Minibinder substitutions against an HTH lysR-type domain

The target is an HTH lysR-type domain-containing protein from Eubacteriales.

Target sequence: MTIQQIQYFLMAAEKMSFTETAKVMYVSQPAVSRQISLLEEEIGLELFRRNKSTLQLTGAGERLVAFFSKTFQEYREIRNELKTDAHKLSGVVTLGSTAVG

Starting minibinder: PTYYAKITLPSKDDEDIAREVIRRLRRIFGNASFEASGGIIEMTVYDTKKHLDYVMFLAVLVAKDVVEEMSDELDPDSVDVEAKRIA

This is the structural model for those sequences.
């Protein structure tokens, strides 16, 4: 799994079009389709249903969009917590060694 | 389940990037072990209720984020993660 595959997936889920995704991402439509198919193979589930004139998220595709959104938020909170802990430790060291915790 | 993840970084020689990735992932997963060499981080996440996709996605996200923060030259989009259930 690569960040490029995730980015193409999320944009395709927003645009509901591989062609529009390709335009926004400055790549060819076959490149978008290929990267999404590689992601589907790795996960072992279809994320899009490709009808003649429509592109639709599958149930797995909808769950993966919600999952990425939630997980981004959770990581952002953990990253902020790690920065706050580093700041507290740095402040203690700056003020004196006896407060090292 | 227990999962194994192989995280491939865009630099073989940047120990500071690998160390920071491990630091963040250890905080996230709690019950994990890590080995790093030559731009590859091998992570084992023990006895977790998380789904395989959670492990894969967080590993990608953390590694990308660290590469972006710590390097002006390296391409964070070239981070690759392979993961599987091993128990």
């Amino acid at each position: 799994m690569t960040i490029q595959q995730i980015q193409y997936f999320l944009m395709a889920a927003e645009k509901m079009s591989f062609t529009e995704t390709a335009k926004v991402m400055y790549v060819s439509q076959p490149a978008v389709s290929r990267q999404i198919s590689l992601l589907e193979e790795e996960i072992g589930l279809e994320l899009f249903r490709r009808n003649k004139s429509t592109l639709q998220l599958t149930g797995a595709g909808e769950r993966l969009v919600a999952f990425f959104s939630k997980t981004f938020q959770e990581y952002r909170e953990i990253r902020n917590e790690l920065k706050t802990d580093a700041h507290k430790l740095s402040g203690v060291v700056t003020l004196g060694s006896t407060a090292v915790g | 389940p227990t999962y194994y993840a192989k995280i491939t970084l865009p630099s073989k020689d940047d120990e500071d990037i690998a160390r920071e990735v491990i630091r963040r992932l250890r905080r996230i997963f709690g019950n994990a072990s890590f080995e790093a060499s030559g731009g590859i981080i091998e992570m084992t996440v023990y006895d977790t209720k998380k789904h395989l996709d959670y492990v894969m996605f967080l590993a990608v996200l953390v590694a990308k984020d660290v590469v972006e923060e710590m390097s002006d030259e390296l391409d964070p989009d070239s981070v690759d993660v392979e993961a599987k259930r091993i128990a």

Structures and binding changes alike come from a computational model that scores predicted interfaces; none of them is measured.

1. The first mutant, Asp53Phe/Asp80Thr, is built on the starting design. Asp53, on binder helix 2, makes only slight contact with target Ile43 and Phe67, and Asp80, in binder strand 4, grazes target Met1 and Thr2. The mutant strongly outperforms the starting design in silico and becomes the current lead. Phe53 now rests against target Met1, Ile6, Leu39, Ile43, Leu64, Phe67 and Phe68, while Thr80 has just a light touch on Ile3. The binder also shifts on the target, and its Arg27 exchanges a salt bridge with Glu81 for a hydrogen bond to that residue's backbone. Probably a large nonpolar ring suits this greasy patch better than a carboxylate, though the two substitutions are not separated here.

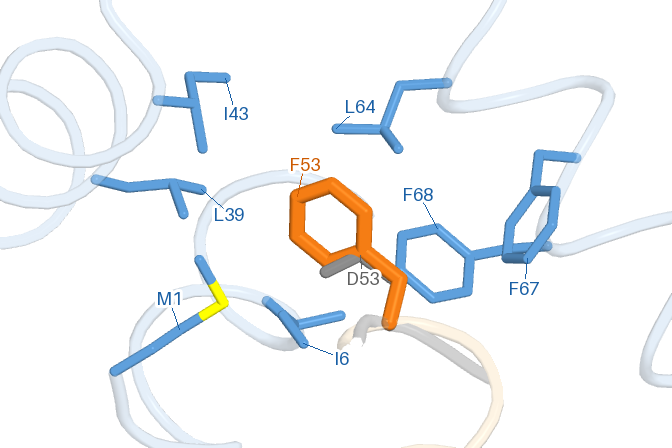
Close-up of Asp53Phe, with the old binder laid onto the new pose: old side chain gray, new one orange, and target Met1, Ile6, Leu39, Ile43, Leu64, Phe67 and Phe68 blue. Each close-up shows one of several predicted models, with close polar atoms joined by dashes; only those that persist from model to model count as bonds in the text.

2. The next mutant is Phe53Leu/Leu58Ile/Glu69Pro, all on binder helix 2. In the current lead, Phe53 fills the patch just described, Leu58 leans on target Tyr75, and Glu69 forms a salt bridge with target Lys83. The mutant is predicted to bind worse, so the current lead stays. Leu53 keeps only Met1, Phe67 and Phe68, Ile58 touches Thr71 as well as Tyr75, and Pro69 has no lasting contact. Losing the charge that pairs with Lys83 may contribute, but the three substitutions cannot be told apart.

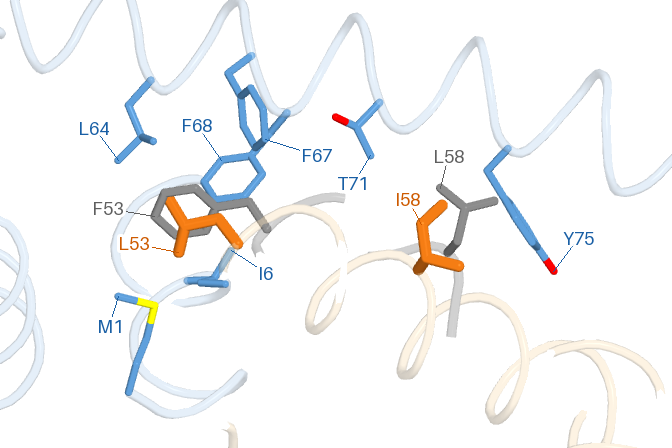
Close-up of Phe53Leu and Leu58Ile with target Met1, Ile6, Leu64, Phe67, Phe68, Thr71 and Tyr75.

3. Glu20Asn/Lys49Leu/Leu58Tyr changes helix 1, a loop and helix 2 of the binder. Glu20 lightly touches target Leu82 and Lys83, Lys49 has no lasting contact, and Leu58 sits against target Tyr75. Predicted affinity is much lower, and the current lead is kept. Tyr58 reaches both Thr71 and Tyr75, yet Asn20 and Leu49 contribute nothing lasting, and binder Arg23 loses its hydrogen bond to the backbone of Leu82. These contacts do not clearly account for so large a drop.

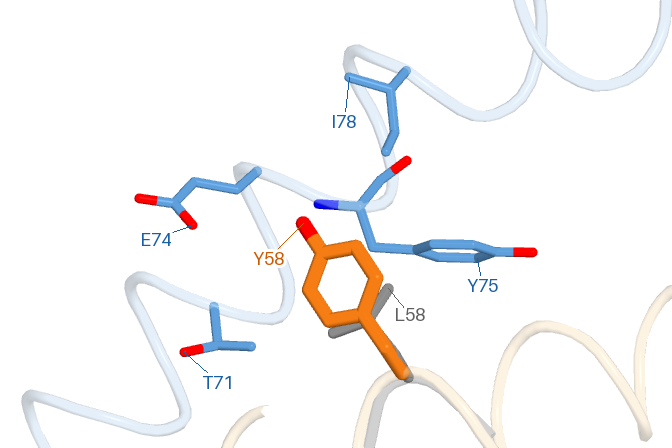
Close-up of Leu58Tyr with target Thr71, Glu74, Tyr75 and Ile78.

4. Val81Leu is a single substitution in binder strand 4. Val81 pairs backbone to backbone with target Ile3 and also rests its side chain there. The mutant is computed to be strongly unfavorable, and the current lead remains in place. Leu81 only brushes Met1 and Ile3, and the backbone pairing is gone. On helix 1, the binder's Arg24 and Arg27 return to the contacts they make in the starting design, with Tyr75 and Glu81. The bulkier leucine may not fit beside the neighbors it has here.

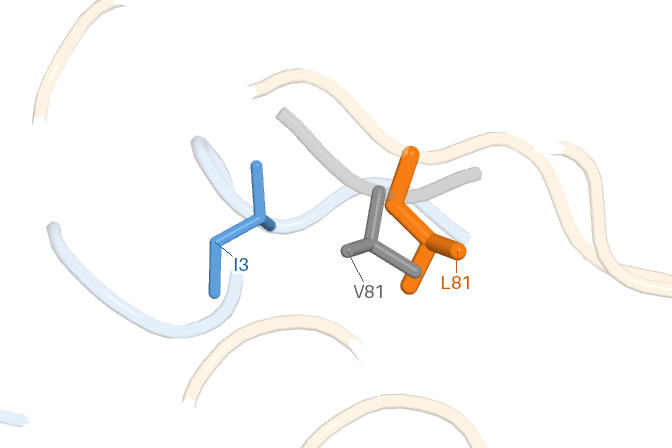
Close-up of Val81Leu with target Ile3.

5. Gly30Thr/Val62Trp/Lys64Gln alters a binder loop and two helix 2 positions. Gly30 has no lasting contact with the target, Val62 lies against target Tyr75, and Lys64 lightly touches target Gln7. The mutant is predicted to be very harmful, leaving the current lead unchanged. The model cannot place this binder with confidence, so no new contacts can be read and no one substitution can be blamed.

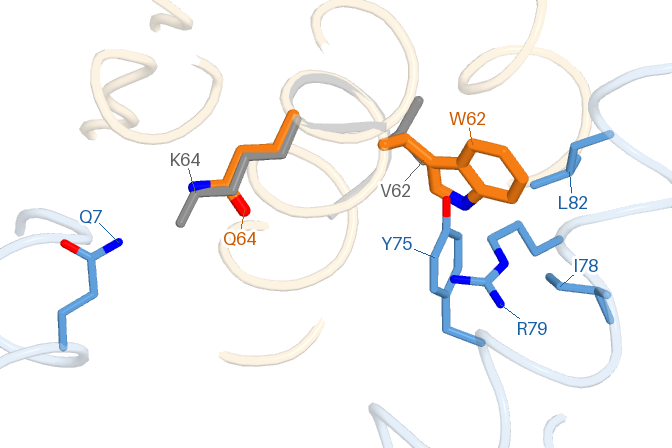
Close-up of Val62Trp and Lys64Gln, with the mutant laid onto the earlier design's pose and target Gln7, Tyr75, Ile78, Arg79 and Leu82 drawn.

6. Leu61Phe/Val81Leu repeats the strand 4 substitution alongside one on helix 2. Leu61 sits against target Phe72 and Tyr75, while Val81 holds target Ile3 through both backbone and side chain. In silico the mutant underperforms by a wide margin, and the current lead stands. Phe61 keeps both of its aromatic partners, but Leu81 has no lasting contact. As when Val81Leu is made alone, the loss of the Ile3 pairing goes with a poorer prediction.

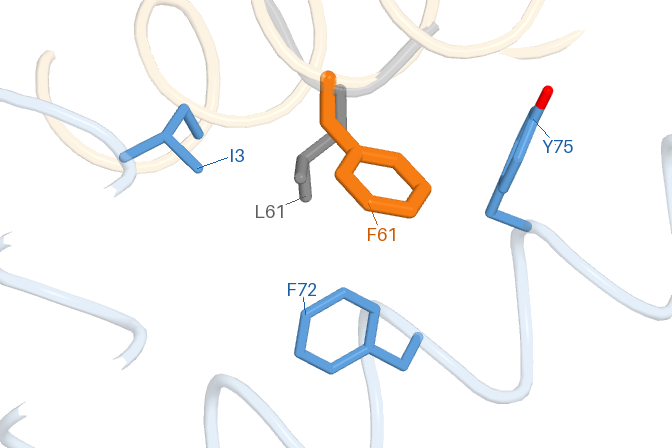
Close-up of Leu61Phe, with the old binder laid onto the new pose and target Ile3, Phe72 and Tyr75 drawn.

7. Leu61Phe is now made alone, replacing the same leucine beside target Phe72 and Tyr75. The substitution is predicted to bind far worse, and the current lead carries on. The model finds no trustworthy placement for the mutant, so its contacts offer no explanation. The extra bulk of phenylalanine may be poorly accommodated in this background.

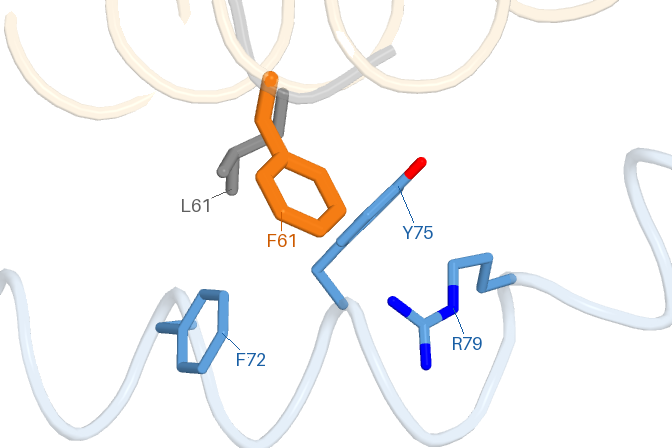
Close-up of Leu61Phe, with the mutant laid onto the earlier design's pose and target Phe72, Tyr75 and Arg79 drawn.

8. Ile28Leu/Glu82Trp/Ala83Val touches binder helix 1 and strand 4. Ile28 rests on target Leu82, Glu82 lightly meets target Met1 and Thr2, and Ala83 pairs through its backbone with target Met1. Computed as highly unfavorable, the mutant is set aside and the current lead is retained. Its pose is too uncertain to interpret, and the effects of the three substitutions remain tangled.

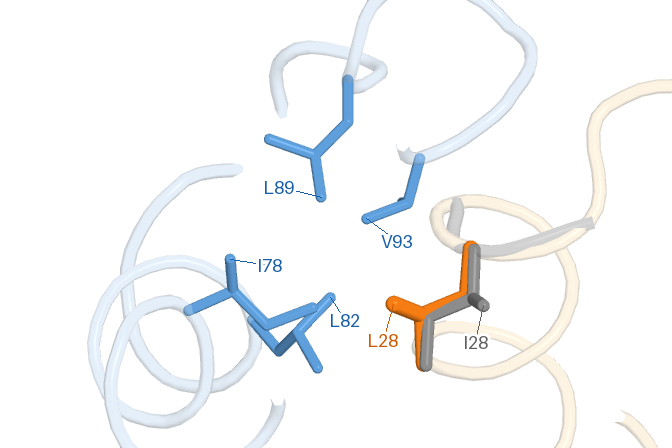
Close-up of Ile28Leu, with the mutant laid onto the earlier design's pose and target Ile78, Leu82, Leu89 and Val93 drawn.

9. Val60Trp/Leu61Phe/Val81Leu adds a helix 2 substitution to the pair from mutant 6. Val60 sits against target Ile3, Leu61 against target Phe72 and Tyr75, and Val81 is paired with Ile3. This mutant outperforms the current lead in silico and takes its place. Trp60 covers both Ile3 and Gln7, Phe61 keeps its partners, and Leu81 retains the backbone pairing and side-chain contact with Ile3. Since mutant 6 differs only at position 60, the tryptophan accounts for the reversal in this background, perhaps because its large surface helps cover Ile3.

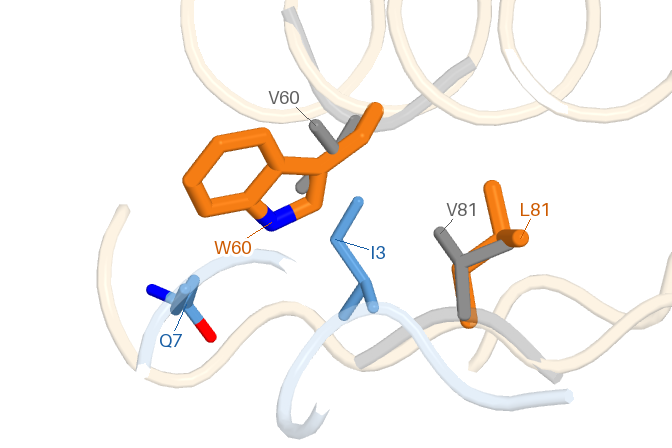
Close-up of Val81Leu and Val60Trp with target Ile3 and Gln7.

10. Phe53Glu returns a carboxylate to helix 2 of the binder, where Phe53 meets target Met1, Ile6, Leu39, Ile43, Leu64, Phe67 and Phe68. Predicted affinity falls sharply, so the current lead holds. No reliable pose emerges. A negative charge is probably a poor match for such a nonpolar patch, and here the substitution stands alone.

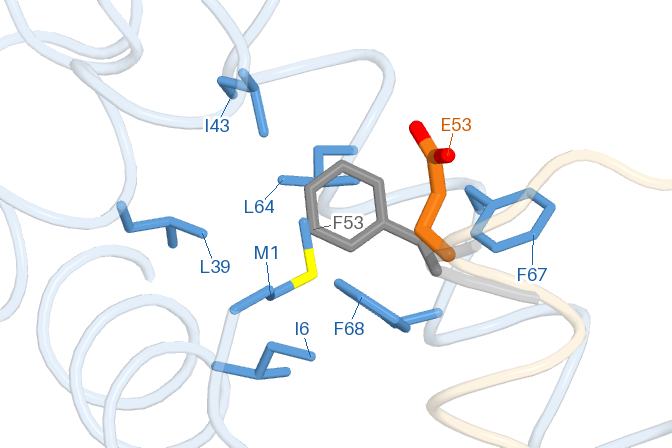
Close-up of Phe53Glu with target Met1, Ile6, Leu39, Ile43, Leu64, Phe67 and Phe68.

11. Arg23Phe/Phe57Val joins a helix 1 substitution to one on helix 2. The Arg23 side chain hydrogen-bonds to the backbone of target Leu82 and Lys83, and Phe57 lies among target Ile6, Leu10, Phe68, Thr71 and Phe72. The mutant is predicted to be severely harmful, and the current lead is not replaced. Phe23 makes no lasting contact, and Val57 reaches only Phe68 and Thr71. Phenylalanine's side chain cannot replace arginine's hydrogen bonds, and valine is smaller than phenylalanine; either change could matter.

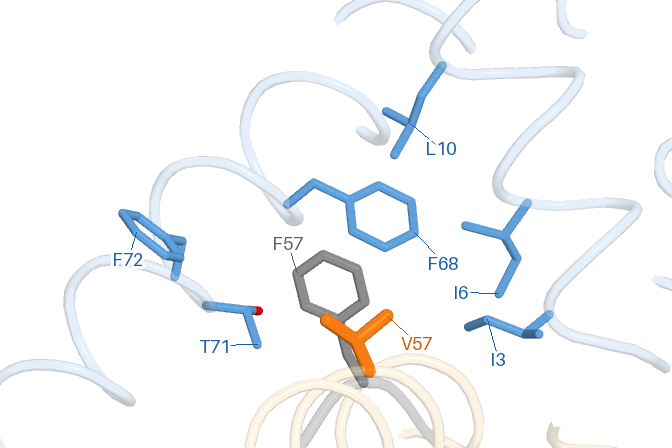
Close-up of Phe57Val with target Ile3, Ile6, Leu10, Phe68, Thr71 and Phe72.

12. Arg24Ser shortens a helix 1 side chain that lies along target Leu82 and Lys83. The substitution is computed to be highly unfavorable, and the current lead continues. Ser24 has no lasting contact, and neighboring Arg23 and Arg27 also lose hydrogen bonds to the target's backbone. Serine is probably too small to cover the surface that arginine does.

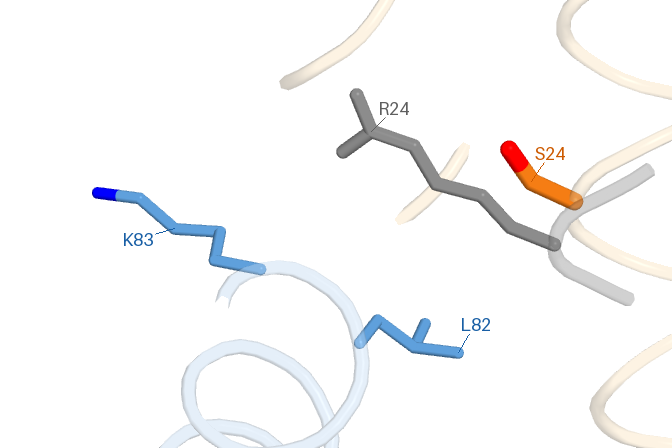
Close-up of Arg24Ser with target Leu82 and Lys83.

13. Glu69Val removes a helix 2 acid that forms a salt bridge with target Lys83. In silico, the mutant underperforms badly and the current lead survives. Val69 makes no lasting contact. Binder Arg27 gains a salt bridge with target Asp85, but Arg23 gives up its hydrogen bonds to the backbone of Leu82 and Lys83. Valine has no charge to pair with the lysine, which likely explains part of the loss.

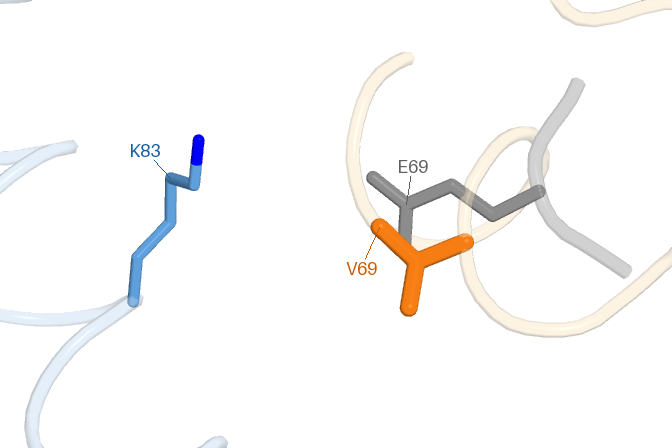
Close-up of Glu69Val with target Lys83.

14. Tyr54Asp/Phe57Asp/Phe61Asp replaces three aromatic residues on binder helix 2. Tyr54 meets target Phe67 and Thr71; Phe57 meets Ile6, Leu10, Phe68, Thr71 and Phe72; Phe61 meets Phe72 and Tyr75. The mutant is predicted to bind far worse, and the current lead is unchanged. The model gives no dependable pose. Three negative charges facing a largely nonpolar surface are a plausible cause, but their separate effects are unknown.

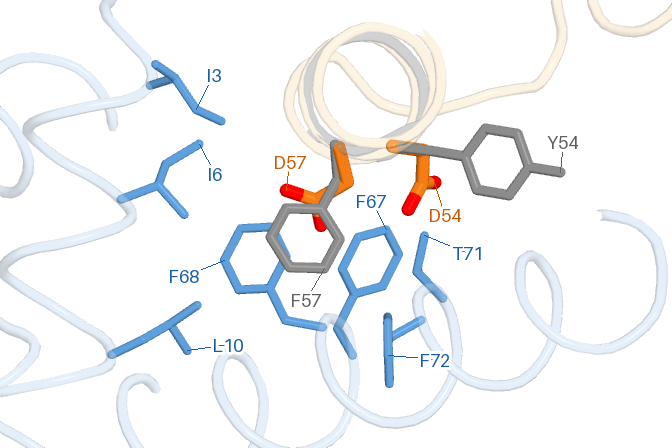
Close-up of Phe57Asp and Tyr54Asp, with the mutant laid onto the earlier design's pose and target Ile3, Ile6, Leu10, Phe67, Phe68, Thr71 and Phe72 drawn.

15. Phe53Leu/Phe57Gln trims two helix 2 aromatics, one in the Met1 to Phe68 patch and the other beside target Ile6, Leu10, Phe68, Thr71 and Phe72. The pair is predicted to be harmless, with affinity about level, so the current lead keeps its place. Leu53 still meets Met1, Ile6, Phe67 and Phe68, whereas Gln57 keeps only Phe68. The lost contacts would suggest a penalty, and why none appears is unclear.

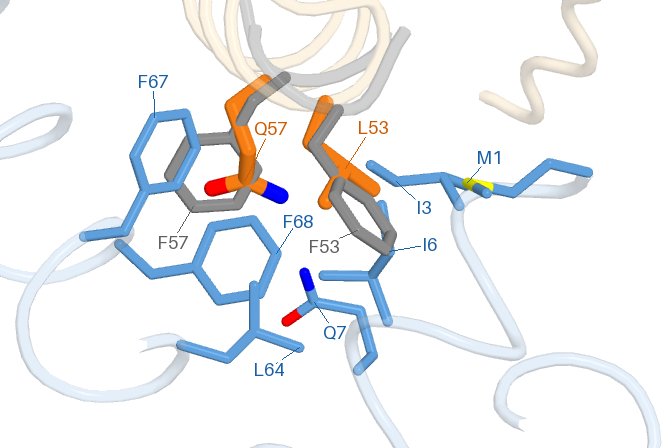
Close-up of Phe53Leu and Phe57Gln with target Met1, Ile3, Ile6, Gln7, Leu64, Phe67 and Phe68.

16. Phe57Tyr keeps an aromatic ring at the helix 2 position facing target Ile6, Leu10, Phe68, Thr71 and Phe72. The substitution is predicted to be helpful, and this mutant becomes the current lead. Tyr57 retains all those contacts except Phe72, and nearby binder Tyr54 gains a hydrogen bond to target Glu74. Tyrosine may work because it preserves the ring while adding some polarity.

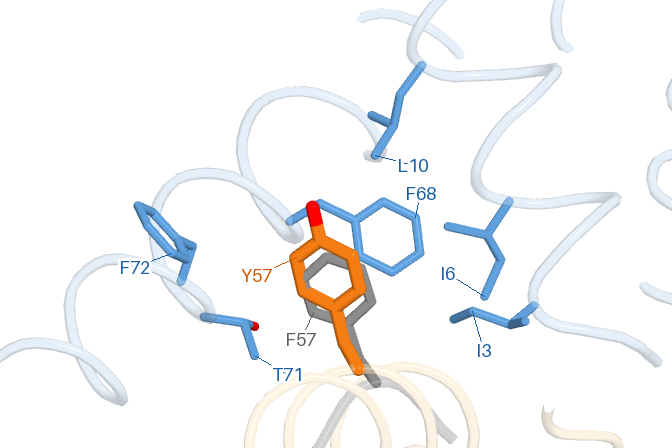
Close-up of Phe57Tyr with target Ile3, Ile6, Leu10, Phe68, Thr71 and Phe72.

17. Leu81Val restores the starting residue in strand 4, where Leu81 pairs with target Ile3 and rests against it. Predicted affinity is lower, and the current lead is kept. Val81 makes the same listed contacts, but Tyr54 loses its hydrogen bond to Glu74. Valine's smaller side chain may fill the space less well in this background, although the contacts at position 81 do not show it.

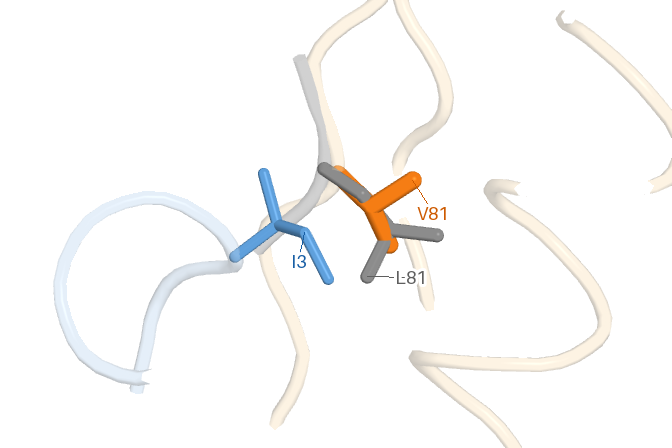
Close-up of Leu81Val with target Ile3.

18. Tyr57Asp puts an acid on helix 2 where Tyr57 meets target Ile6, Leu10, Phe68 and Thr71. The mutant is computed to be far less favorable, and the current lead stays. Asp57 keeps Phe68 and Thr71 but loses Ile6 and Leu10, and Tyr54 again loses its hydrogen bond to Glu74. A small charged side chain is likely a poor partner for these nonpolar residues.

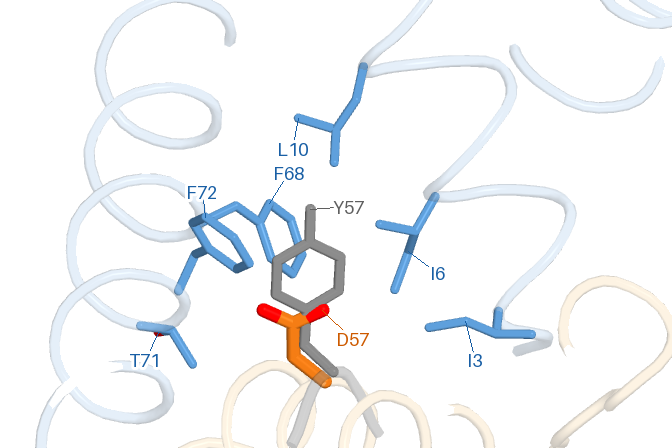
Close-up of Tyr57Asp with target Ile3, Ile6, Leu10, Phe68, Thr71 and Phe72.

The best design overall is mutant 16, which carries Asp53Phe, Phe57Tyr, Val60Trp, Leu61Phe, Asp80Thr and Val81Leu and is predicted to bind far better than the starting design.

Final minibinder: PTYYAKITLPSKDDEDIAREVIRRLRRIFGNASFEASGGIIEMTVYDTKKHLFYVMYLAWFVAKDVVEEMSDELDPDSVTLEAKRIA

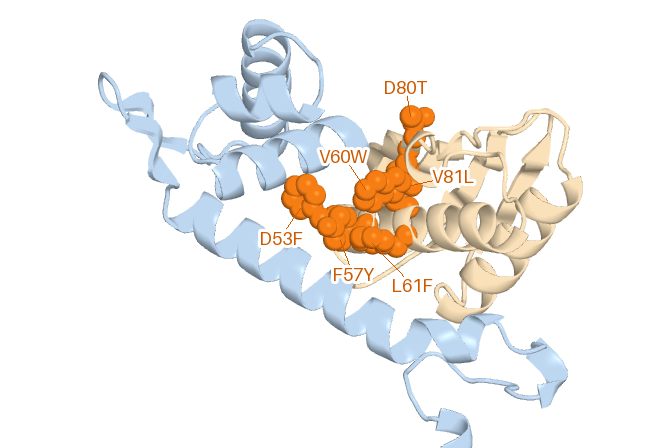
The whole final complex, with the target pale blue, the binder pale orange, and the side chains that differ from the start shown as orange spheres.

What this target wants from a binder, as far as the predictions go, is a helix with a broad nonpolar face and charged residues placed at its edge. At binder position 53, they favor a large hydrophobic side chain against Met1, Ile6, Phe67 and Phe68. Glutamate alone is strongly unfavorable there; leucine is tolerated alongside Gln57 but appears in a weaker triple mutant. At position 57, tyrosine is favored over phenylalanine, and aspartate is to be avoided. Glutamine there is tolerated together with Leu53, so filling every contact is not strictly required.

Positions 60, 61 and 81 should be considered together. Leu81 is predicted to be harmful with Val60, whether residue 61 is leucine or phenylalanine, yet it is favored over valine once Trp60 and Phe61 are present. Phe61 alone is also unfavorable in the earlier background. A substitution that fails in one setting may therefore deserve another look after its neighbors change.

Around Leu82 and Lys83, the predictions favor keeping Arg24 for its reach and Glu69 for its charge opposite Lys83. Arg23 appears useful for its hydrogen bonds to the target's backbone, but its replacement was tested only together with Phe57Val. Evidence is likewise mixed for positions 20, 28, 30, 49, 58, 62, 64, 82 and 83, which changed only in groups that are predicted to bind worse, and for Thr80, which arrived with Phe53. The clearest things to avoid are acids within the nonpolar face and the loss of the charged or long side chains at its edge.